Q: What chemical problem does this site pose?

A: The target is the polymerase nucleotidyl transferase domain-containing protein from Rhodospirillales, and the binder is a minibinder of 77 residues. The site mixes acidic residues, a greasy patch and a ridge of basic residues within a small area. A binder therefore has to place positive charge, nonpolar surface and hydrogen-bonding groups side by side, each facing the right neighbor. Structures and outcomes alike are computed here: every change in binding is a prediction, and none has been measured.

Target sequence: MRATVPPDLLDSVVAFFQPQRVILFGSRARGDDGADSDVDLLVVVDDDTPAEKVTLQAGYESRRSYRKAVDVIPVRDSVFRKKRNIVGTLSFSAAHDGVVVYERS

Starting binder sequence: GLTYRIYRDGELVVRIDAKGGIIVVHILAPLSPPVRRYLKRIDALDPVGEMEKVLRDLIRYMRENVSPDIRLEVEVN

The two are predicted to dock like this:
């Protein structure tokens, strides 16, 4: 079982986005420790989240101090719901193979 | 809707379907990690306009680092 996220990374992402949930997916969620064991986090945010926070730049900013390979990908809840059943999307992978590592209480 | 096709040296390697505000990325050939990272970013995007900005950056990256023969085809359907 290798479905863990460094606590400092998760804390930075949660503080930045204040998301509904954060889902670890990809090779780390499946326990695959190959040469490309990147951390992939899907960050599900409220639909009313400002557009500037649902961007590639925001993902980078939320983990700026973290120096290892990581992809932080924000997605609006409505988009996640639409895509979680579409094979080949990140939302499908997160919903079917992912591990929820944070959920808003 | 729109369909975007990326050809590398004449081979179709990526198809992106943008229909009803939903973007679906199909990877059709082996791609390097940087190219795959661009495609992950595209997969997460809602509006087509934002996707096209990232796609333009991807095509420039590929032309500079993968092959000078990278062609982007856009189909309205």

Q: How does the starting binder meet the site?

A: Its first helix does most of the work. Binder Arg37 and Lys40 form salt bridges with target Asp71, and Lys40 also reaches target Asp40. Binder Arg41 lies against target Leu56. Binder Asp43 bonds to the backbone of target Leu90 through its side chain and to target Lys83 through its own backbone. Just past the helix, binder Asp46 pairs with target Arg76. The binder's third strand adds Ile22, Ile23 and Val24, near target Lys82, Lys83 and Thr89. The starting design is the first parent, meaning the best design so far.

**Trial 1: p.Pro47Asp**

Q: Binder residue 47 sits in the loop after the first helix, with no steady target contact. What happens when this rigid proline becomes a charged aspartate?

A: The predicted effect is positive, and large. Asp47 has no steady target contact either, but the modelled pose shifts. The backbone of binder Gly20 now hydrogen-bonds to target Lys82, and binder Ile22 reaches target Val79, while binder Arg37 no longer packs against target Asp71. These contacts do not fully explain so large an effect. The change is carried forward into the new parent.

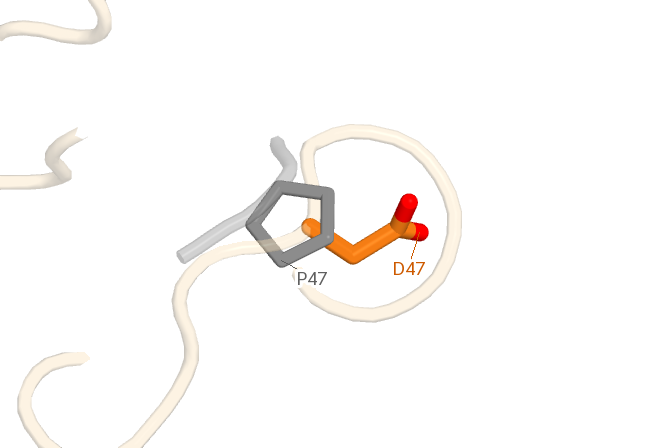
Close-up of p.Pro47Asp, with the old side chain in gray and the new one in orange; no target residue, which would be blue, is close enough to be drawn. Dashes in these pictures mark polar contacts in a single prediction; only those that persist from model to model count as bonds in the text.

**Trial 2: p.Arg41Ile and p.Asp46Asn**

Q: Binder Arg41, on the helix, lies against target Leu56; binder Asp46, in the loop, pairs with target Arg76 and touches Val79. What if both lose their charge?

A: The double change outperforms the parent in silico, by a plain margin. Ile41 covers target Leu56 and Ile73. Asn46 gives up the salt bridge but touches target Val79 and Lys83. The pose shifts again: binder Arg37 gains a salt bridge with target Asp71 and packing on Asp71 and Leu56, while the strand loses the Gly20 bond and Ile22's contacts with Val79 and Lys83. A likely reason is that a nonpolar residue 41 suits its greasy neighbors, though the trial cannot divide the credit. Both changes join the parent.

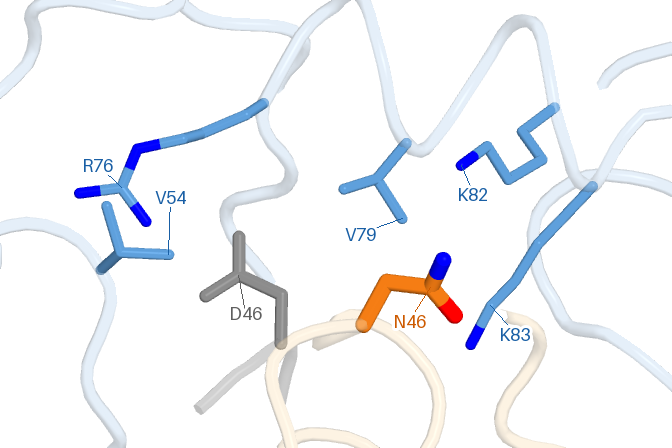
Close-up of p.Asp46Asn with target residues Val54, Arg76, Val79, Lys82 and Lys83.

**Trial 3: p.Leu12Gln and p.Ile41Met**

Q: Binder Leu12 lies on the second strand, away from the target; Ile41 faces target Leu56 and Ile73. What do a polar residue 12 and a longer, more flexible residue 41 do?

A: This version is expected to be a stronger binder, again by a plain margin. Gln12 still has no steady target contact. Met41 leaves target Ile73 but spreads over Val54, Thr55, Leu56 and Pro74. The longer nonpolar chain probably covers more of the greasy patch, although a contribution from Gln12 cannot be excluded. Both changes are kept, and this is the new parent.

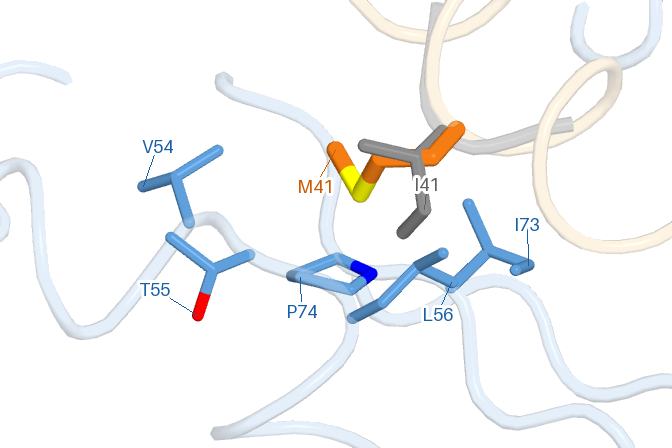
Close-up of p.Ile41Met with target residues Val54, Thr55, Leu56, Ile73 and Pro74.

**Trial 4: p.Met41Arg and p.Asn46Asp**

Q: Here both positions return to their starting residues while the rest of the parent stays. Can charge do the job now?

A: Computed binding goes down sharply. Arg41 touches only target Leu56 of Met41's former partners. Asp46 regains its salt bridge with target Arg76 and keeps Val79. The pose moves, with the strand gaining some contacts near target Lys82, Val79 and Ile86 while binder Arg37 loses its packing on Leu56 and Asp71. The regained salt bridge apparently does not repay the lost nonpolar cover. The parent is unchanged.

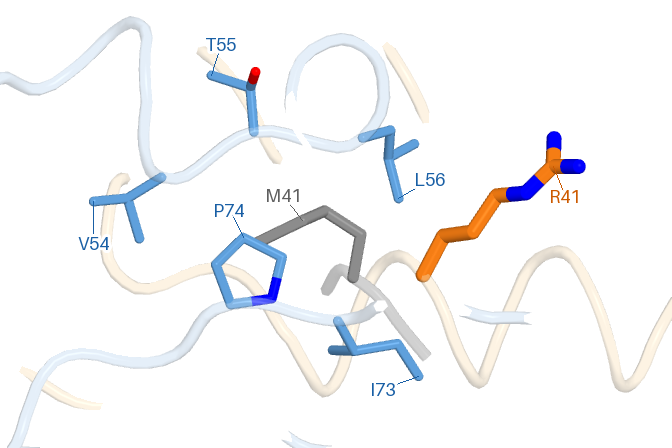
Close-up of p.Met41Arg with target residues Val54, Thr55, Leu56, Ile73 and Pro74.

**Trial 5: p.Asp43Leu and p.Leu45Tyr**

Q: Binder Asp43 packs on target Thr89 and Leu90 and hydrogen-bonds to Leu90's backbone; the backbones of residues 43 and 45 both bond to target Lys83. Can a greasy residue 43 and an aromatic residue 45 fit here?

A: The pair is expected to be a much weaker binder. The model gives no trustworthy placement for it, so the new contacts cannot be read. Leucine cannot make the side-chain hydrogen bond that Asp43 makes, which may be part of the cost, but the tyrosine may matter too. The parent stays.

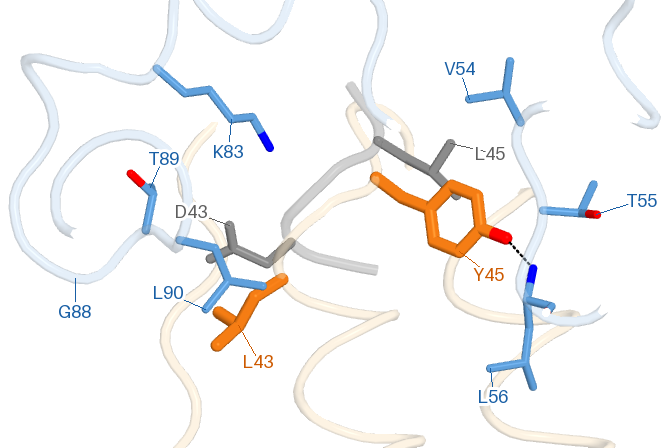
Close-up of p.Asp43Leu and p.Leu45Tyr with target residues Val54, Thr55, Leu56, Lys83, Gly88, Thr89 and Leu90.

**Trial 6: p.Ile23Ser and p.Glu50Met**

Q: Binder Ile23, on the third strand, bonds to target Lys83 through its backbone; Glu50, on the second helix, is only marginally near target Ala51 and Arg76. What follows from a hydroxyl at 23 and a nonpolar residue at 50?

A: The predicted effect is negative, by a plain margin. Ser23 keeps the backbone bond and adds a side-chain hydrogen bond to target Lys83. Met50 has no steady contact, and the backbone bond from binder Leu45 to Lys83 disappears. An extra hydrogen bond evidently does not guarantee a gain, and the contacts do not show which change costs more. Neither is kept.

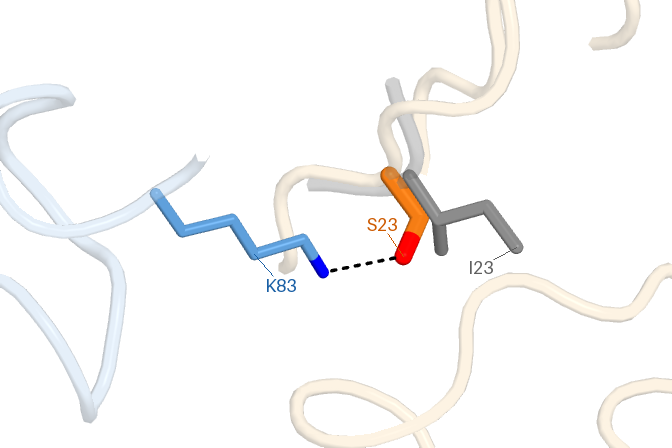
Close-up of p.Ile23Ser with target residue Lys83.

**Trial 7: p.Ala44Val and p.Asn46Asp**

Q: Binder Ala44 sits on the helix against target Val75, and Asn46 touches target Val79 and Lys83. Do a slightly larger residue 44 and an acid at 46 help?

A: The pair underperforms the parent in silico, plainly but not drastically. Val44 reaches target Ile73 as well as Val75, and Asp46 forms a salt bridge with target Lys82 while keeping Val79. Gly21 also gains a backbone bond to Lys82. Against that, binder Met41 leaves target Pro74 and Leu45 loses its backbone bond to Lys83. The added bulk at 44 may disturb its neighbors, though Asp46 could share the blame. The parent stands.

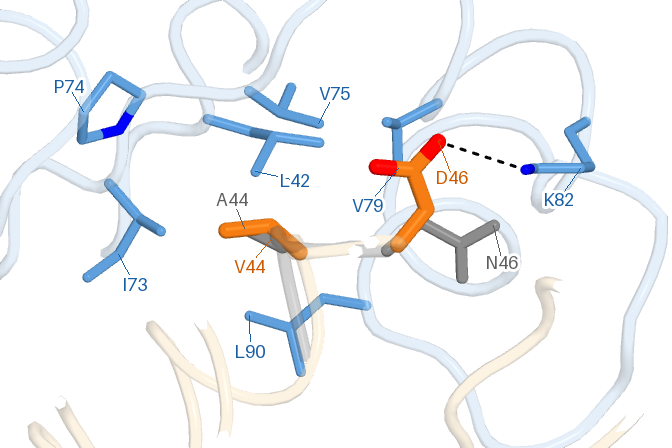
Close-up of p.Ala44Val and p.Asn46Asp with target residues Leu42, Ile73, Pro74, Val75, Val79, Lys82 and Leu90.

**Trial 8: p.Lys40Arg and p.Ala44Ile**

Q: Binder Lys40 bridges target Asp40 and Asp71 and packs on Ile73 and Leu90. What if it becomes arginine, with the same charge, while Ala44 grows to isoleucine?

A: Computed binding falls a long way. Arg40 keeps Asp71 and its packing but loses target Asp40. Ile44 touches Ile73 and Pro74 instead of Val75. Binder Asp43 and Asn46 gain polar contacts with target Lys83, yet Arg37 loses packing on Asp71, Tyr38 leaves Leu56 and Met41 leaves Val54. A larger residue 44 may be pushing the helix's other contacts aside, but the arginine is not cleared. The parent remains.

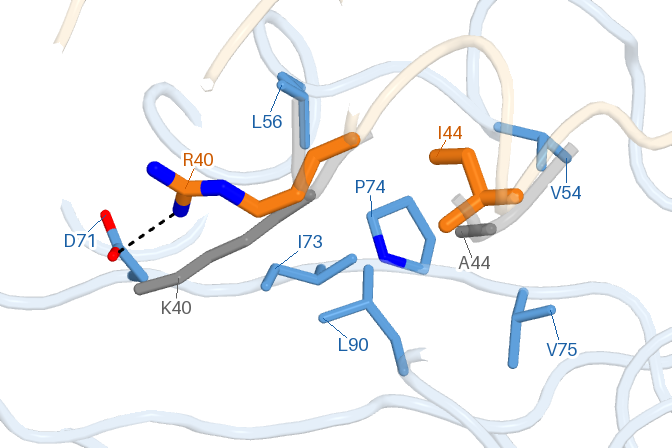
Close-up of p.Lys40Arg and p.Ala44Ile with target residues Val54, Leu56, Asp71, Ile73, Pro74, Val75 and Leu90.

**Trial 9: p.Tyr38His**

Q: Binder Tyr38, on the helix, lies against target Leu56. Does a smaller, more polar ring change anything?

A: The predicted effect is close to neutral. His38 still packs against target Leu56, and either aromatic ring seems able to fill this place. With no gain to carry forward, the parent keeps its tyrosine.

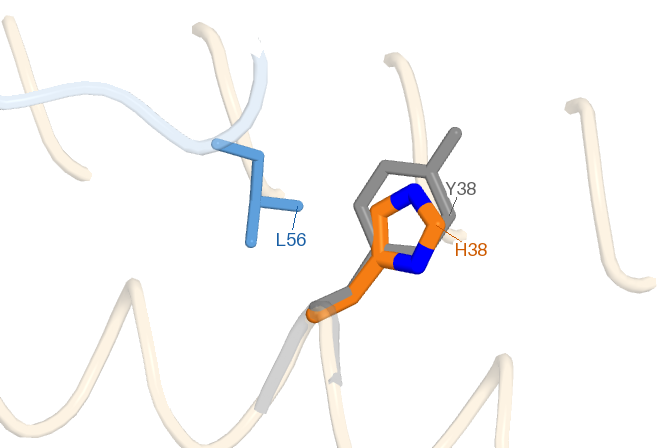
Close-up of p.Tyr38His with target residue Leu56.

**Trial 10: p.Met41Ile and p.Leu45Ile**

Q: Isoleucine returns at binder position 41, and Leu45, whose backbone bonds to target Lys83, also becomes isoleucine. Is a branched nonpolar residue as good at each place?

A: This version is predicted to bind far more weakly than the parent. Ile41 touches target Leu56 and Ile73 but gives up Val54, Thr55 and Pro74. Ile45 keeps its backbone bond to Lys83. The shorter reach of Ile41 is a plausible reason, though an effect from residue 45 cannot be ruled out. Neither change is adopted.

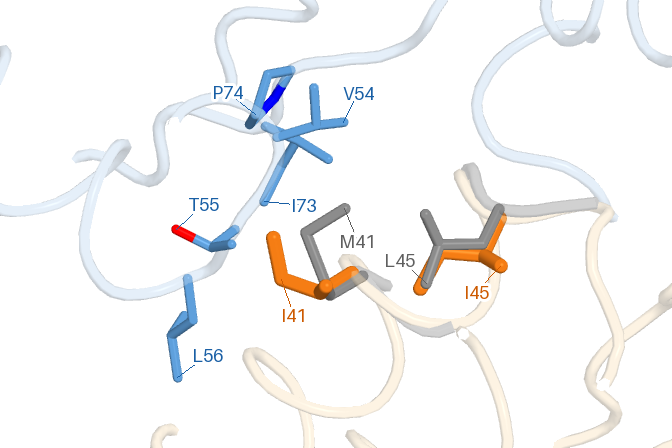
Close-up of p.Met41Ile and p.Leu45Ile with target residues Val54, Thr55, Leu56, Ile73 and Pro74.

**Trial 11: p.Ala44Phe and p.Asn46Tyr**

Q: Binder Ala44 touches target Val75, and Asn46 touches Val79 and Lys83. Can two aromatic rings bury more of this surface?

A: In silico, the pair underperforms the parent by a wide margin. No reliable placement emerges, so its contacts stay unknown. Both residues are far larger than those they replace, and lack of room is a reasonable guess. The parent is untouched.

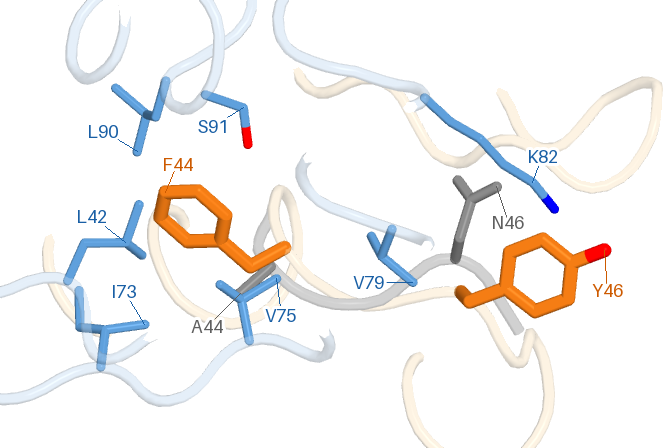
Close-up of p.Ala44Phe and p.Asn46Tyr with target residues Leu42, Ile73, Val75, Val79, Lys82, Leu90 and Ser91.

**Trial 12: p.Ile42Arg and p.Asn46Pro**

Q: Binder Ile42, on the helix, comes only marginally near target Lys83, and Asn46 packs on Val79 and Lys83. What do a positive charge at 42 and a proline at 46 bring?

A: A strongly negative predicted effect. The model cannot place the variant with confidence. Putting arginine near a target lysine invites repulsion between like charges, which may contribute, but the proline came along and its share is unknown. The parent holds.

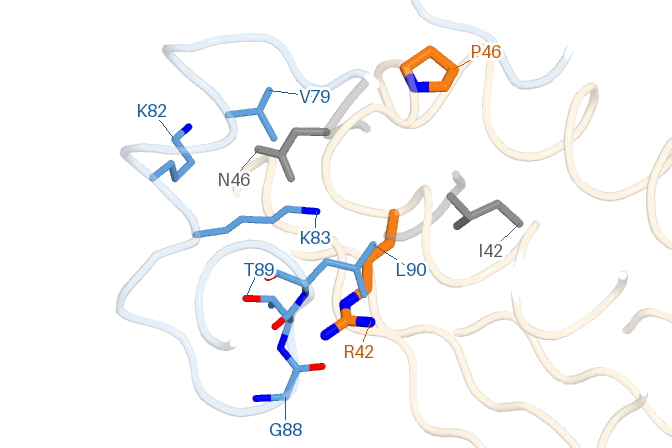
Close-up of p.Asn46Pro and p.Ile42Arg, laid onto the earlier design's pose, with target residues Val79, Lys82, Lys83, Gly88, Thr89 and Leu90.

**Trial 13: p.Tyr38Leu and p.Ala44Phe**

Q: Binder Tyr38 loses its ring while Ala44, beside target Val75, gains one. Does the exchange work?

A: It is expected to be a much weaker binder, and once more the pose is too uncertain to read. Phenylalanine at 44 has now appeared in two poorly predicted pairs, which fits the idea that this spot is too tight for it. Leucine at 38 has not been tested alone. The parent carries on.

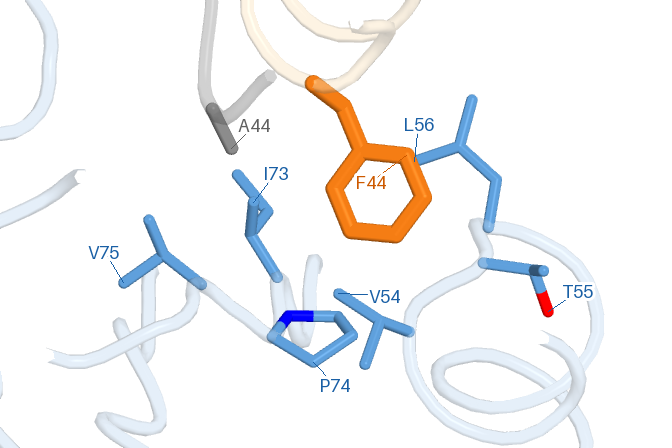
Close-up of p.Ala44Phe with target residues Val54, Thr55, Leu56, Ile73, Pro74 and Val75.

**Trial 14: p.Ser32Pro**

Q: Binder Ser32 lies in a loop with no steady target contact. Does a rigid proline there matter?

A: Computed binding stays about level. Pro32 has no steady target contact either, which fits the lack of effect. The serine stays in the parent.

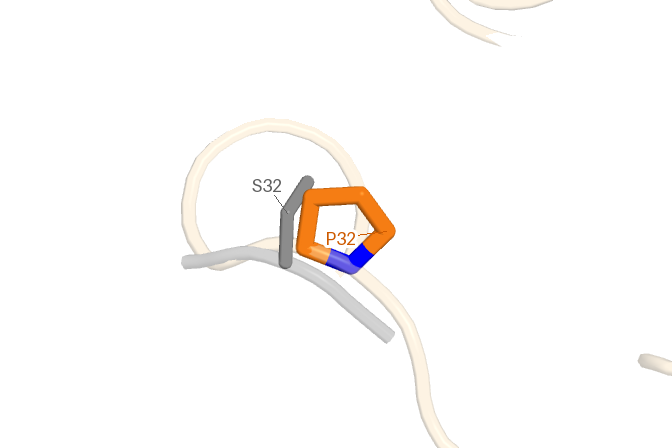
Close-up of p.Ser32Pro; no target residue is close enough to be drawn.

**Trial 15: p.Leu45Arg and p.Asn46Trp**

Q: Can a long charged residue at binder position 45 and a large aromatic one at 46 find new partners?

A: They find some, yet computed binding drops heavily. The Arg45 side chain hydrogen-bonds to the backbones of target Val54 and Pro74, but residue 45 loses its own backbone bond to Lys83. Trp46 keeps Val79 and loses Lys83, while binder Met41 exchanges Val54 for Ile73. The new bonds seem not to offset what is disturbed. Both changes are dropped.

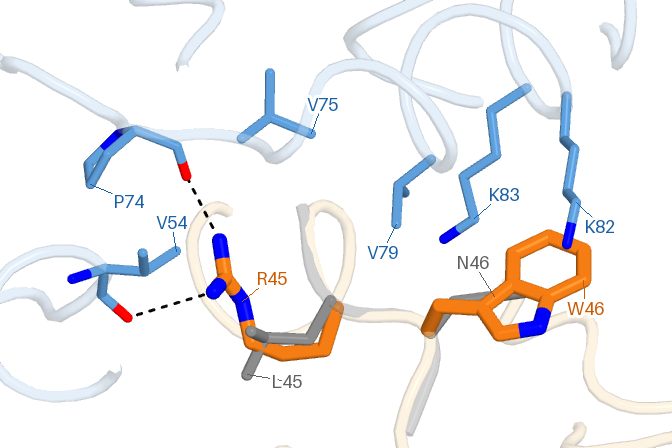
Close-up of p.Leu45Arg and p.Asn46Trp with target residues Val54, Pro74, Val75, Val79, Lys82 and Lys83.

**Trial 16: p.Lys40Arg and p.Asn46Gly**

Q: Arginine returns at binder position 40, this time with a glycine at 46. How does the pair fare?

A: It is expected to be a weaker binder, by a plain margin. Arg40 keeps its salt bridges to target Asp40 and Asp71 and its packing on Ile73 and Leu90. Gly46 is only marginally near Val79 and loses Lys83. With no side chain, glycine offers little to cover the target, which is the likelier reason, though not a proven one. The parent is retained.

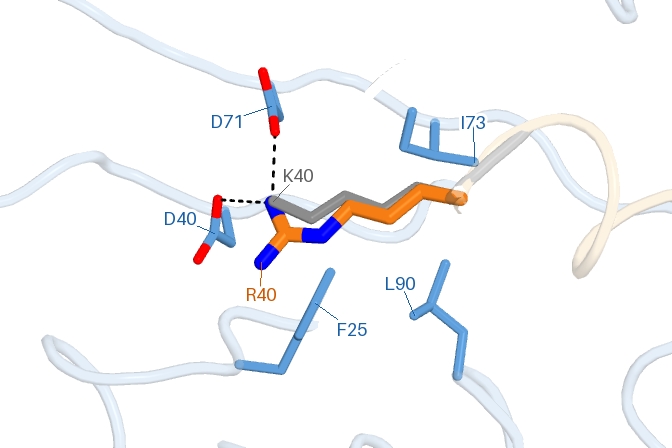
Close-up of p.Lys40Arg with target residues Phe25, Asp40, Asp71, Ile73 and Leu90.

**Trial 17: p.Asp43Ser and p.Asn46Ser**

Q: Can small hydroxyl residues replace binder Asp43, bonded to the backbone of target Leu90, and Asn46, packed on Val79 and Lys83?

A: The predicted effect is strongly negative, with no dependable pose to examine. Serine is shorter than aspartate and carries no charge, so it may fail to replace Asp43's contacts; the change at 46 could add to the loss. The parent keeps both of its residues.

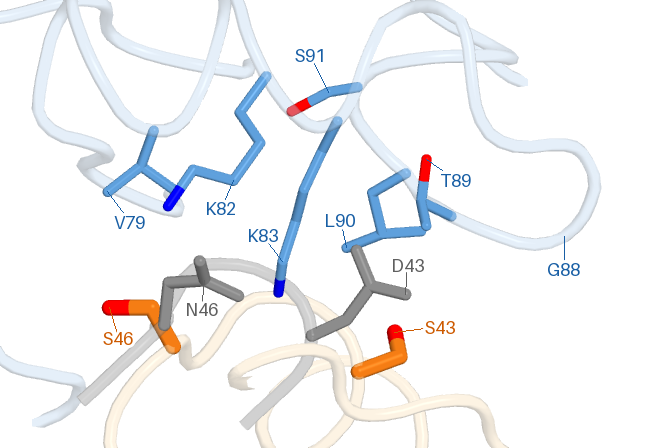
Close-up of p.Asp43Ser and p.Asn46Ser with target residues Val79, Lys82, Lys83, Gly88, Thr89, Leu90 and Ser91.

**Trial 18: p.Glu50Asp**

Q: Binder Glu50 is only marginally near target Ala51 and Arg76. Does a shorter acid make a difference?

A: Hardly any: the variant is predicted to match the parent. Asp50 has no steady target contact, but so little was there before that a flat result is unsurprising. Glu50 stays.

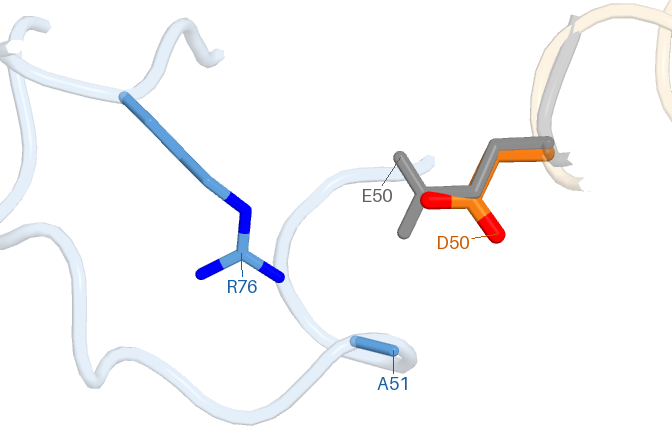
Close-up of p.Glu50Asp with target residues Ala51 and Arg76.

**The design that remains**

Q: Which design is the overall best?

A: It is the parent set in Trial 3, which differs from the start by p.Leu12Gln, p.Arg41Met, p.Asp46Asn and p.Pro47Asp. It is predicted to bind far better than the start, and its modelled interface is confident.

Final binder sequence: GLTYRIYRDGEQVVRIDAKGGIIVVHILAPLSPPVRRYLKMIDALNDVGEMEKVLRDLIRYMRENVSPDIRLEVEVN

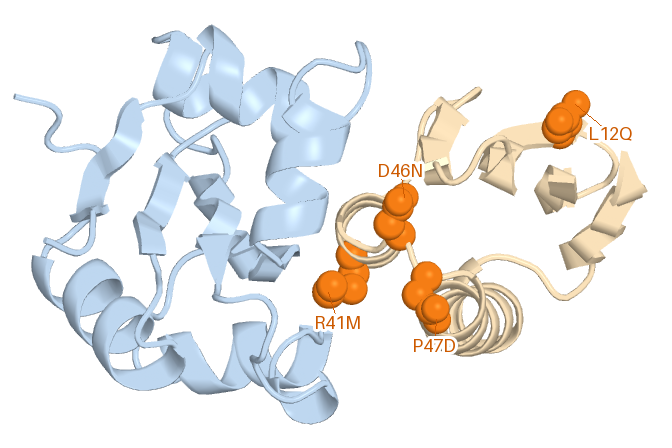
The whole final complex, with the target in pale blue, the binder in pale orange and the side chains that differ from the start as orange spheres.

**What this target wants**

Q: Which binder positions carry the interface, and what does each need?

A: The predictions favor a helix with distinct duties along its length. Positions 37 and 40 hold positive residues facing target Asp71, with Lys40 also reaching Asp40. Arg37 was never varied, and arginine at 40 appeared only in weaker pairs, so lysine is the safer choice. Position 38 accepts tyrosine or histidine against target Leu56. Position 41 favors a long, flexible nonpolar residue: methionine covers target Val54, Thr55, Leu56 and Pro74, and the pairs that put arginine or isoleucine back did much worse.

Position 43 favors aspartate, which bonds to the backbone of target Leu90. Position 44 favors small alanine beside target Val75. At 46, asparagine against target Val79 and Lys83 is the best residue seen. Backbone bonds from positions 23, 43 and 45 to target Lys83 complete the picture.

Q: What is best avoided?

A: The predictions speak against larger residues at 44, against losing the acid at 43, and against replacing Asn46 with an acid, a proline, a large ring or a very small residue. Each of these warnings rests on paired changes, so none is isolated. Positive charge at 42, near target Lys83, is also doubtful for the same reason. New polar contacts are not enough by themselves, since several weaker variants gained them. Positions 32 and 50 tolerate the single changes tried. Position 47 shows that a residue without steady target contact can still matter: aspartate there, tested alone, brought a large predicted gain that the contacts do not fully explain.